The target is a PIN domain-containing protein from Hyphomicrobiales; PIN domains are best known as metal-dependent nucleases. The binder is a nanobody of 116 residues. No laboratory measurements inform this text: the structures and the effects on binding are all computational predictions.

Target sequence: MIGLDTNILLRATLNDDPEQSKAAQRLLKSLRRDEPGFVNLPVLMEFFWVLRSRYKLPQARLAAVMRDLLGVEYIEFEALEVVGKALATYEAGTADFADMIIALRNRELGAVRTFTFDGGAAKSAPGMELLS

Starting binder sequence: QVQLVESGGGLVQPGGRLRLSCAASGFTGVILAVQWYRQSPGTERELVAAIASLIDVTDYGDSVKGRFTISRDNAKTTVYLEMNSLKPEDTATYYCSADTWRGTYWGRGTQVTVSS

Structure prediction before any mutation:
Amino acid sequence: MIGLDTNILLRATLNDDPEQSKAAQRLLKSLRRDEPGFVNLPVLMEFFWVLRSRYKLPQARLAAVMRDLLGVEYIEFEALEVVGKALATYEAGTADFADMIIALRNRELGAVRTFTFDGGAAKSAPGMELLS
Amino acid sequence: QVQLVESGGGLVQPGGRLRLSCAASGFTGVILAVQWYRQSPGTERELVAAIASLIDVTDYGDSVKGRFTISRDNAKTTVYLEMNSLKPEDTATYYCSADTWRGTYWGRGTQVTVSS
Repeated sequence: MIGLDTNILLRATLNDDPEQSKAAQRLLKSLRRDEPGFVNLPVLMEFFWVLRSRYKLPQARLAAVMRDLLGVEYIEFEALEVVGKALATYEAGTADFADMIIALRNRELGAVRTFTFDGGAAKSAPGMELLS
Repeated sequence: QVQLVESGGGLVQPGGRLRLSCAASGFTGVILAVQWYRQSPGTERELVAAIASLIDVTDYGDSVKGRFTISRDNAKTTVYLEMNSLKPEDTATYYCSADTWRGTYWGRGTQVTVSS
């Protein structure tokens, strides 16, 4: 099992560096059942944030990139059920991806309430409560 | 069914111009990048131009810089290669390729012949 850092995913996705993008793509093509890639939550959340905030991808395009990534053969993801639910709500436009990850992962780990100053998060993410 | 279909090839005189098109259809996943490659008989396939699909980053082979321009339409379903100041050395079969998370897909190619 090979850990994949955020920049590997970014180079392969964006094709913005002739050498590093090809190297990242070769690595991803080399993954197999007996040696899969692994993406943890910090990497996945950073990947999403960079694409949304730095590269300004529109919601529909970013959702499609994320959905496609989750379906890549021989890549495993930390907390895939949480990630899938978070992405579904982002696709529907009903919640922010990071808010859903925070809330649902906390609940999965036994933290059934999550406090926030973000009114939008409190309204849309299960178990998130506005701290006032 | 996934398809890449090249068109716009043909016979042209030196100094002339052509516009190649690569039409993508049947893709269920995100196309991450599109490239144009070319190959002459007895040579290896060489990169001509590339365009990233999610951001507007382009790259060109040294032999075509300043003469060729890669672009895509507003709907991002067709990629173009504008070829100006064509030389006999540009004679080749031109292939379009698309990178996805599930691999690279290739068109069948279109012939470009530059001769006086």

Residues are numbered sequentially along each chain, so binder numbers do not follow an antibody scheme.

The site on the target combines helical residues (including A12, T13, L14, K22, Q25, L28, K29, Y55, R61, A64, V65, D68 and L69) with loop residues N15, D16, P18, L57 and V72. It offers nonpolar patches edged by charge: basic K22, K29 and R61, acidic D16 and D68.

In the starting model, binder CDR1 places V30 on target A64 and V65, L32 on T13 and A33 on N15. CDR2 sets L54 and I55 around target L14, with V57 on D16. In CDR3, W101 covers a broad patch from A12 to V72, D99 and R102 form salt bridges with target K22 and D68, and T104 hydrogen-bonds to K29.

## Candidate 1: S53->V and R102->K

With S53->V in CDR2 and R102->K in CDR3, the candidate ranks level with the starting design, which remains the best design so far. Binder residue 53 lies at the margin of target R61 before and after. R102 loses its salt bridge with target D68, as K102 makes no steady contact, and the D99 bridge to K22 also disappears. The level result suggests that neither bridge is critical to the predicted binding.

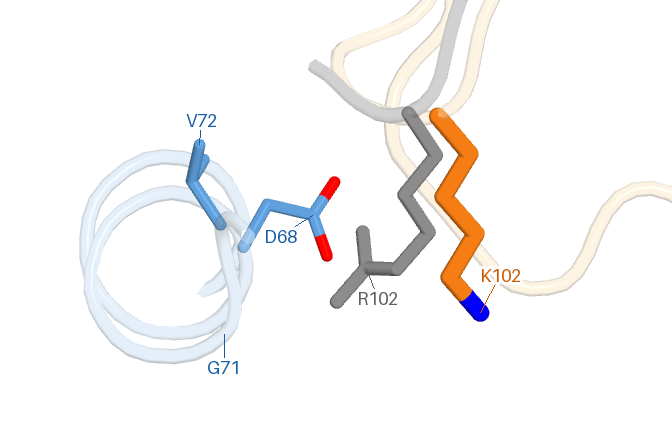
The R102->K substitution in the binder, with the old side chain in gray, the new one in orange and target residues D68, G71 and V72 in blue. In every panel, a dashed line is a polar contact in that particular model; only those that persist from model to model count as bonds in the text.

## Candidate 2: W101->S and R102->I

Replacing W101 with serine and R102 with isoleucine, both in CDR3, is strongly disfavored by the calculation; the starting design is kept. W101 had covered target A12, T13, L28, D68, L69 and V72, while R102 bridged to D68. The model does not place the new side chains reliably, so their contacts cannot be read. Serine is small and polar, which probably suits this largely nonpolar patch poorly, though the two substitutions are not separated.

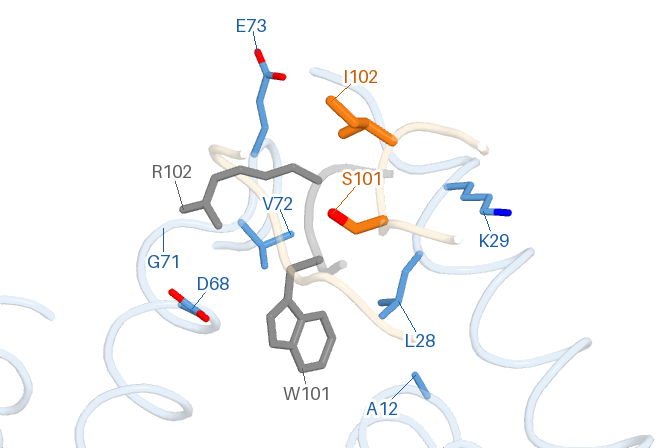
W101->S and R102->I in the binder, shown with target residues including A12, L28, D68, L69 neighbor G71 and V72.

## Candidate 3: I55->P and R102->T

I55->P in CDR2, paired with R102->T in CDR3, is predicted to diminish binding greatly, and the starting design stays in place. Binder I55 had rested on target L14, D16 and Y55, and R102 had bridged to D68. Again the modelled pose is too uncertain to show what replaces them. Proline has a smaller side chain than isoleucine and may fill the space less well, but the loss cannot be assigned to either position.

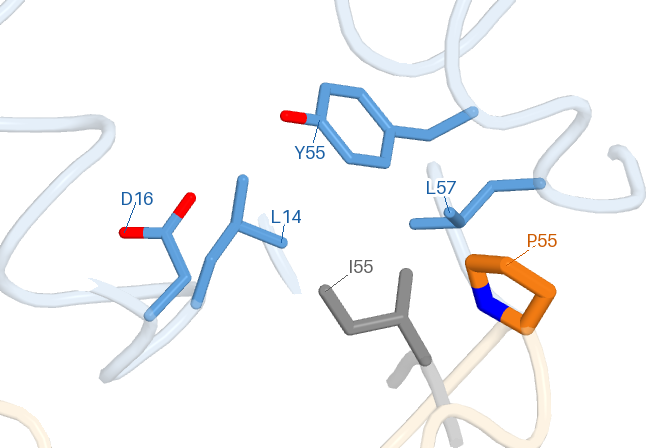
The I55->P substitution in the binder, beside target residues L14, D16, Y55 and L57.

## Candidate 4: L32->I and W101->L

L32->I in CDR1 and W101->L in CDR3 together come out ahead in the prediction, and this pair is carried forward as the best design so far. I32 stays against target T13, as L32 did. L101 gives up T13 and L28 but retains A12, D68, L69 and V72. It seems that the full size of tryptophan is not needed to cover this patch.

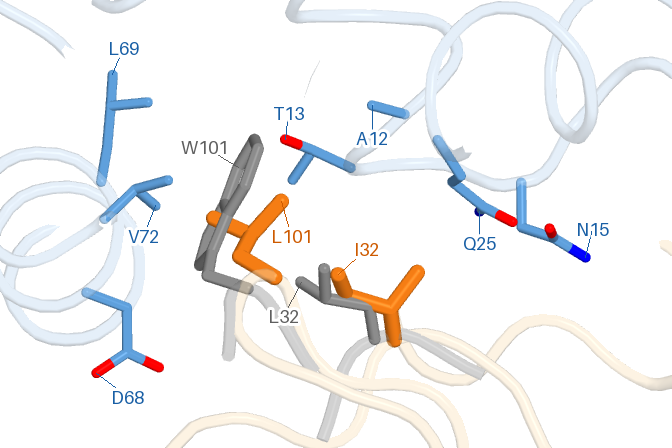
W101->L and L32->I in the binder, with target residues including A12, T13, D68, L69 and V72.

## Candidate 5: G29->T and T104->D

This candidate, with G29->T in CDR1 and T104->D in CDR3, ranks better and becomes the best design so far. T29 now rests on target D68, which G29 only approached. At position 104, a hydrogen bond to target K29 becomes a salt bridge; the pairing of opposite charges is a plausible source of the gain, though T29 may share in it. Elsewhere, binder R102 reaches V72 while L54 leaves V65.

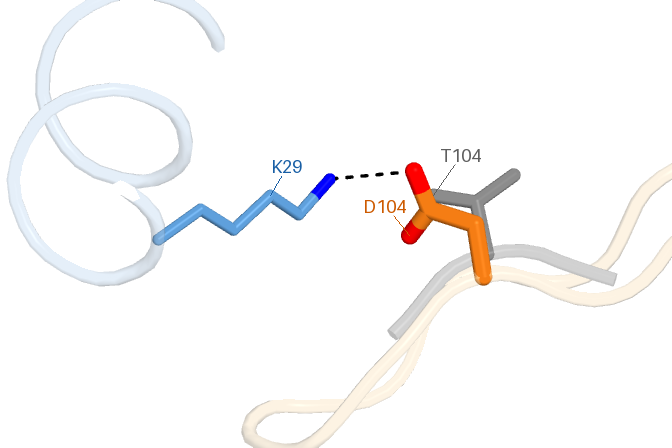
The T104->D substitution in the binder, facing target residue K29.

## Candidate 6: A52->I and L54->Y

Two CDR2 substitutions, A52->I and L54->Y, leave the candidate far behind in the prediction, so candidate 5 remains the best design so far. Before the change, binder A52 touched target N15 and L54 lay on R61. The new side chains have no dependable modelled position. Both are larger than those they replace, so crowding is a possible reason, but the model cannot confirm it.

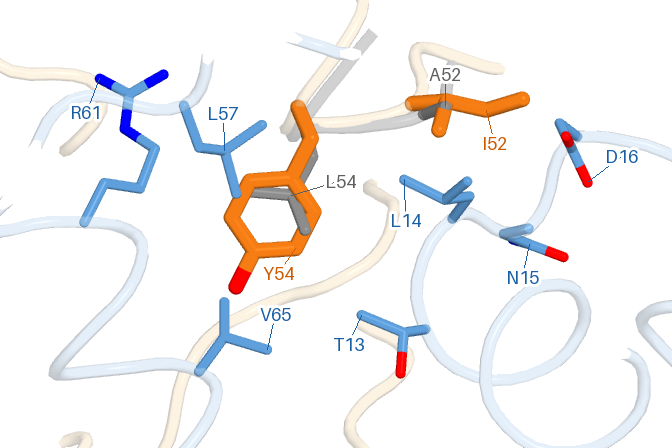
L54->Y and A52->I in the binder, among target residues including L14, N15, D16, L57 and R61.

## Candidate 7: T29->S and I55->P

With T29->S in CDR1 and I55->P in CDR2, the candidate ranks worse, and candidate 5 is retained. S29 mostly loses touch with target D68. P55 keeps L14 but releases D16 and Y55, and binder R102 no longer meets V72. The smaller side chains at both positions probably leave less contact surface; which matters more is unresolved.

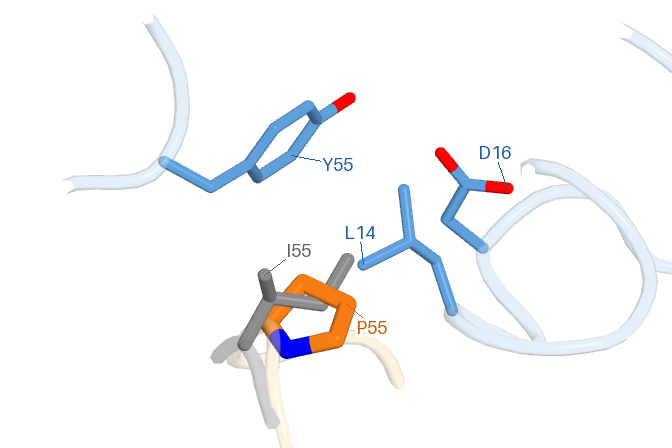
The I55->P substitution in the binder, with target residues L14, D16 and Y55.

## Candidate 8: V30->R and L101->N

V30->R in CDR1 with L101->N in CDR3 is predicted to diminish binding by a wide margin; candidate 5 still leads. V30 had lain on target A64 and V65, with its backbone hydrogen-bonded to D68, and L101 had covered A12, D68 and L69. No trustworthy placement emerges for either replacement. Putting a charged and a polar side chain where nonpolar ones met nonpolar surface is a likely, though unseparated, cause.

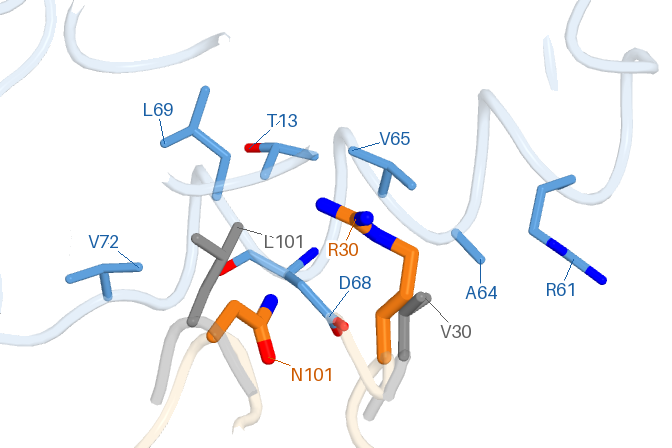
L101->N and V30->R in the binder, laid onto the earlier design's pose, near target residues including R61, A64, V65, D68 and L69.

## Candidate 9: D99->T and R102->K

The calculation favors D99->T and R102->K, both in CDR3, and the pair is carried forward as the best design so far. T99 settles on target Q25, which D99 had only approached. K102 exchanges V72 for D68 while keeping G71, and binder L54 gains L57. Uncharged threonine may sit more comfortably beside uncharged glutamine, but the contribution of K102 is not isolated.

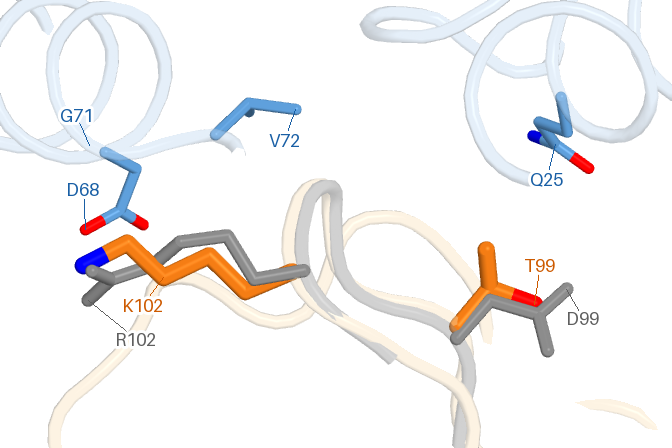
R102->K and D99->T in the binder, with target residues Q25, D68, G71 and V72.

## Candidate 10: L101->G and K102->R

L101->G and K102->R, neighbors in CDR3, rank far worse, leaving candidate 9 as the best design so far. G101 makes no steady contact where L101 had met target A12, D68 and L69. R102 only grazes G71, T99 loses Q25, and L54 trades L57 for V65, while V30 gains D68. Glycine has no side chain to cover the nonpolar patch, which probably accounts for much of the loss.

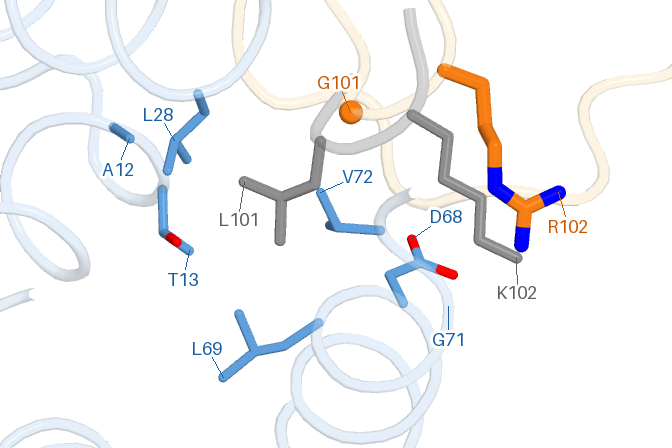
L101->G and K102->R in the binder, with target residues including A12, L28, D68, L69 and G71.

## Candidate 11: L54->V and K102->V

Pairing L54->V in CDR2 with K102->V in CDR3 puts the candidate behind in the prediction, and candidate 9 is kept. V54 touches target L14 and L57, and its backbone hydrogen-bonds to R61, whereas L54 had lain on L57 and R61. V102 moves from D68 and G71 to V72. Binder V30 gains D68 as I55 loses D16. These exchanges look nearly balanced and do not clearly explain the drop.

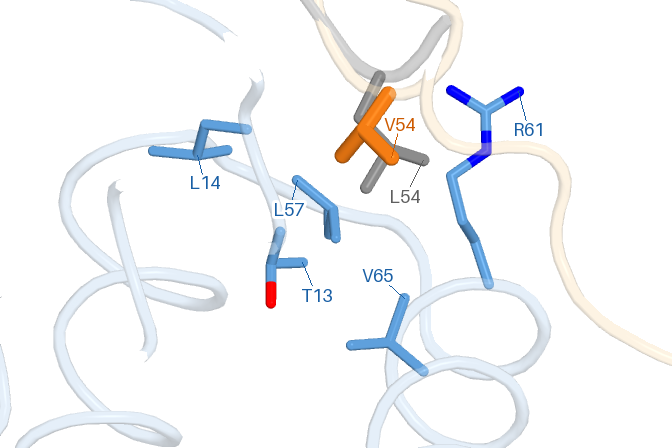
The L54->V substitution in the binder, beside target residues L14, L57, R61 and others nearby.

## Candidate 12: D59->Y and L101->I

The combination of D59->Y in CDR2 and L101->I in CDR3 is heavily disfavored by the calculation; candidate 9 remains the reference. Y59 keeps target P18 and adds D16, including a side-chain hydrogen bond to that residue's backbone. I101 holds D68 but swaps A12 and L69 for L28 and V72. Binder K102 loses D68, and binder R72 comes near the like-charged R61. The contacts alone do not account for so large a fall.

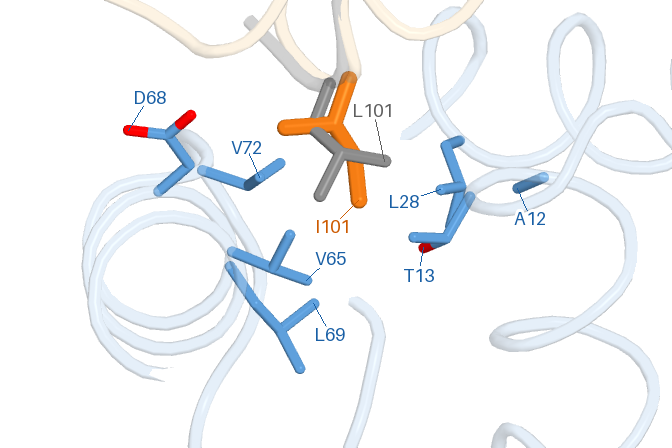
The L101->I substitution in the binder, with target residues including A12, L28, D68, L69 and V72.

## Candidate 13: T29->P and I32->L

Two CDR1 substitutions, T29->P and I32->L, make little difference to the ranking, so candidate 9 is retained. P29 largely gives up target D68, L32 still meets T13, and binder L101 loses A12. Isoleucine and leucine are similar in size and both nonpolar, which may be why position 32 accepts either.

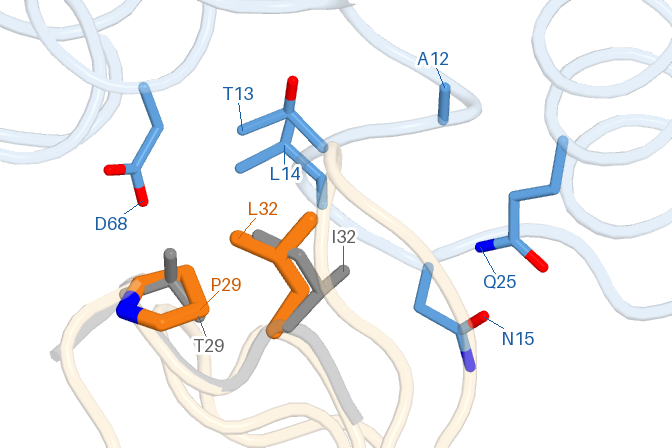
I32->L and T29->P in the binder, with target residues including A12, T13, N15 and D68.

## Candidate 14: I32->H and T99->L

I32->H in CDR1 together with T99->L in CDR3 ranks far worse, and candidate 9 stays ahead. H32 remains on target T13 and adds a side-chain hydrogen bond to its backbone. L99 only skims N15 and Q25, and binder L54 loses L57. Nonpolar leucine may be a poor partner for polar Q25, but the contacts do not show which substitution does the damage.

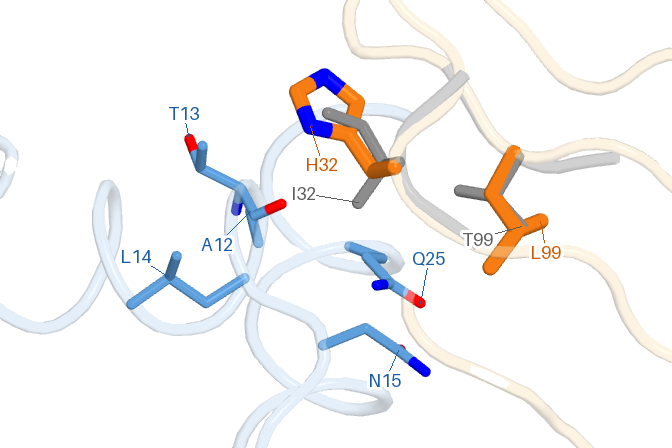
I32->H and T99->L in the binder, with target residues including T13, N15 and Q25.

## Candidate 15: I32->L and K102->A

Substituting I32->L in CDR1 and K102->A in CDR3 yields a candidate roughly equal to candidate 9, which is kept. L32 holds target T13, A102 has no steady contact in place of D68 and G71, and binder L101 loses A12. The small effect suggests that the lysine side chain adds little to predicted binding.

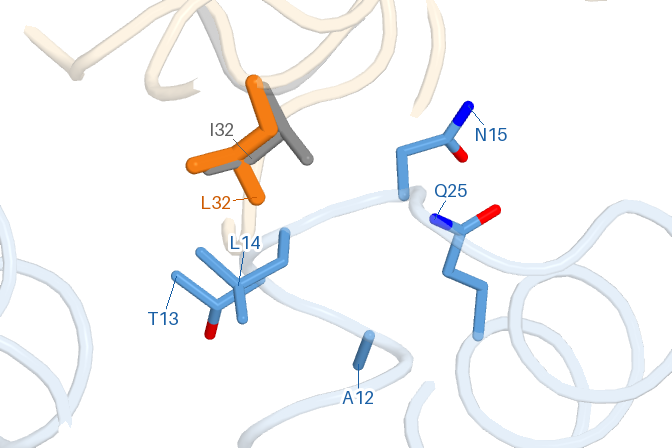
The I32->L substitution in the binder, with target residues including A12, T13, L14 and N15.

## The best design and what the target favors

Candidate 9 is the best design overall. It ranks far better than the starting design, and its predicted interface is modelled with confidence.

Final binder sequence: QVQLVESGGGLVQPGGRLRLSCAASGFTTVIIAVQWYRQSPGTERELVAAIASLIDVTDYGDSVKGRFTISRDNAKTTVYLEMNSLKPEDTATYYCSATTLKGDYWGRGTQVTVSS

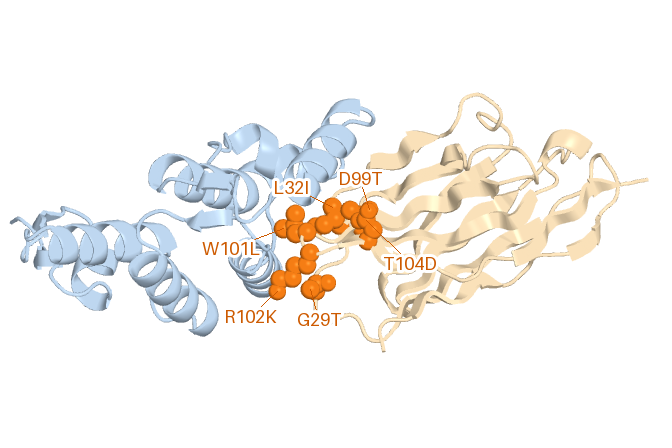
The whole final complex, with the target in pale blue, the binder in pale orange and the side chains that differ from the start as orange spheres.

The predictions favor a nonpolar side chain at binder position 101, against target A12, D68 and L69. Leucine appears in the best design; serine, asparagine and glycine all accompany large losses. Isoleucine does too, so shape may matter as well as polarity, although every change there came with another.

In CDR2, the predictions favor keeping L54 near target L57 and R61, and I55 over L14, D16 and Y55. Tyrosine or valine at 54 and proline at 55 appear only in candidates that rank lower. In CDR1, V30 suits the nonpolar A64 and V65, and arginine there is best avoided. Position 32 accepts leucine or isoleucine against T13, while histidine is suspect.

Charge appears most useful at position 104, where aspartate can pair with target K29. Threonine at 99 suits Q25 better than leucine seems to. Position 102 is more forgiving: lysine and alanine rank alike in the final background, provided I32->L does not mask a difference. Position 29 is similarly unsettled, since threonine arrives with a gain but proline costs little. Because substitutions were tested in pairs, these preferences are guides to be tested singly, not established rules.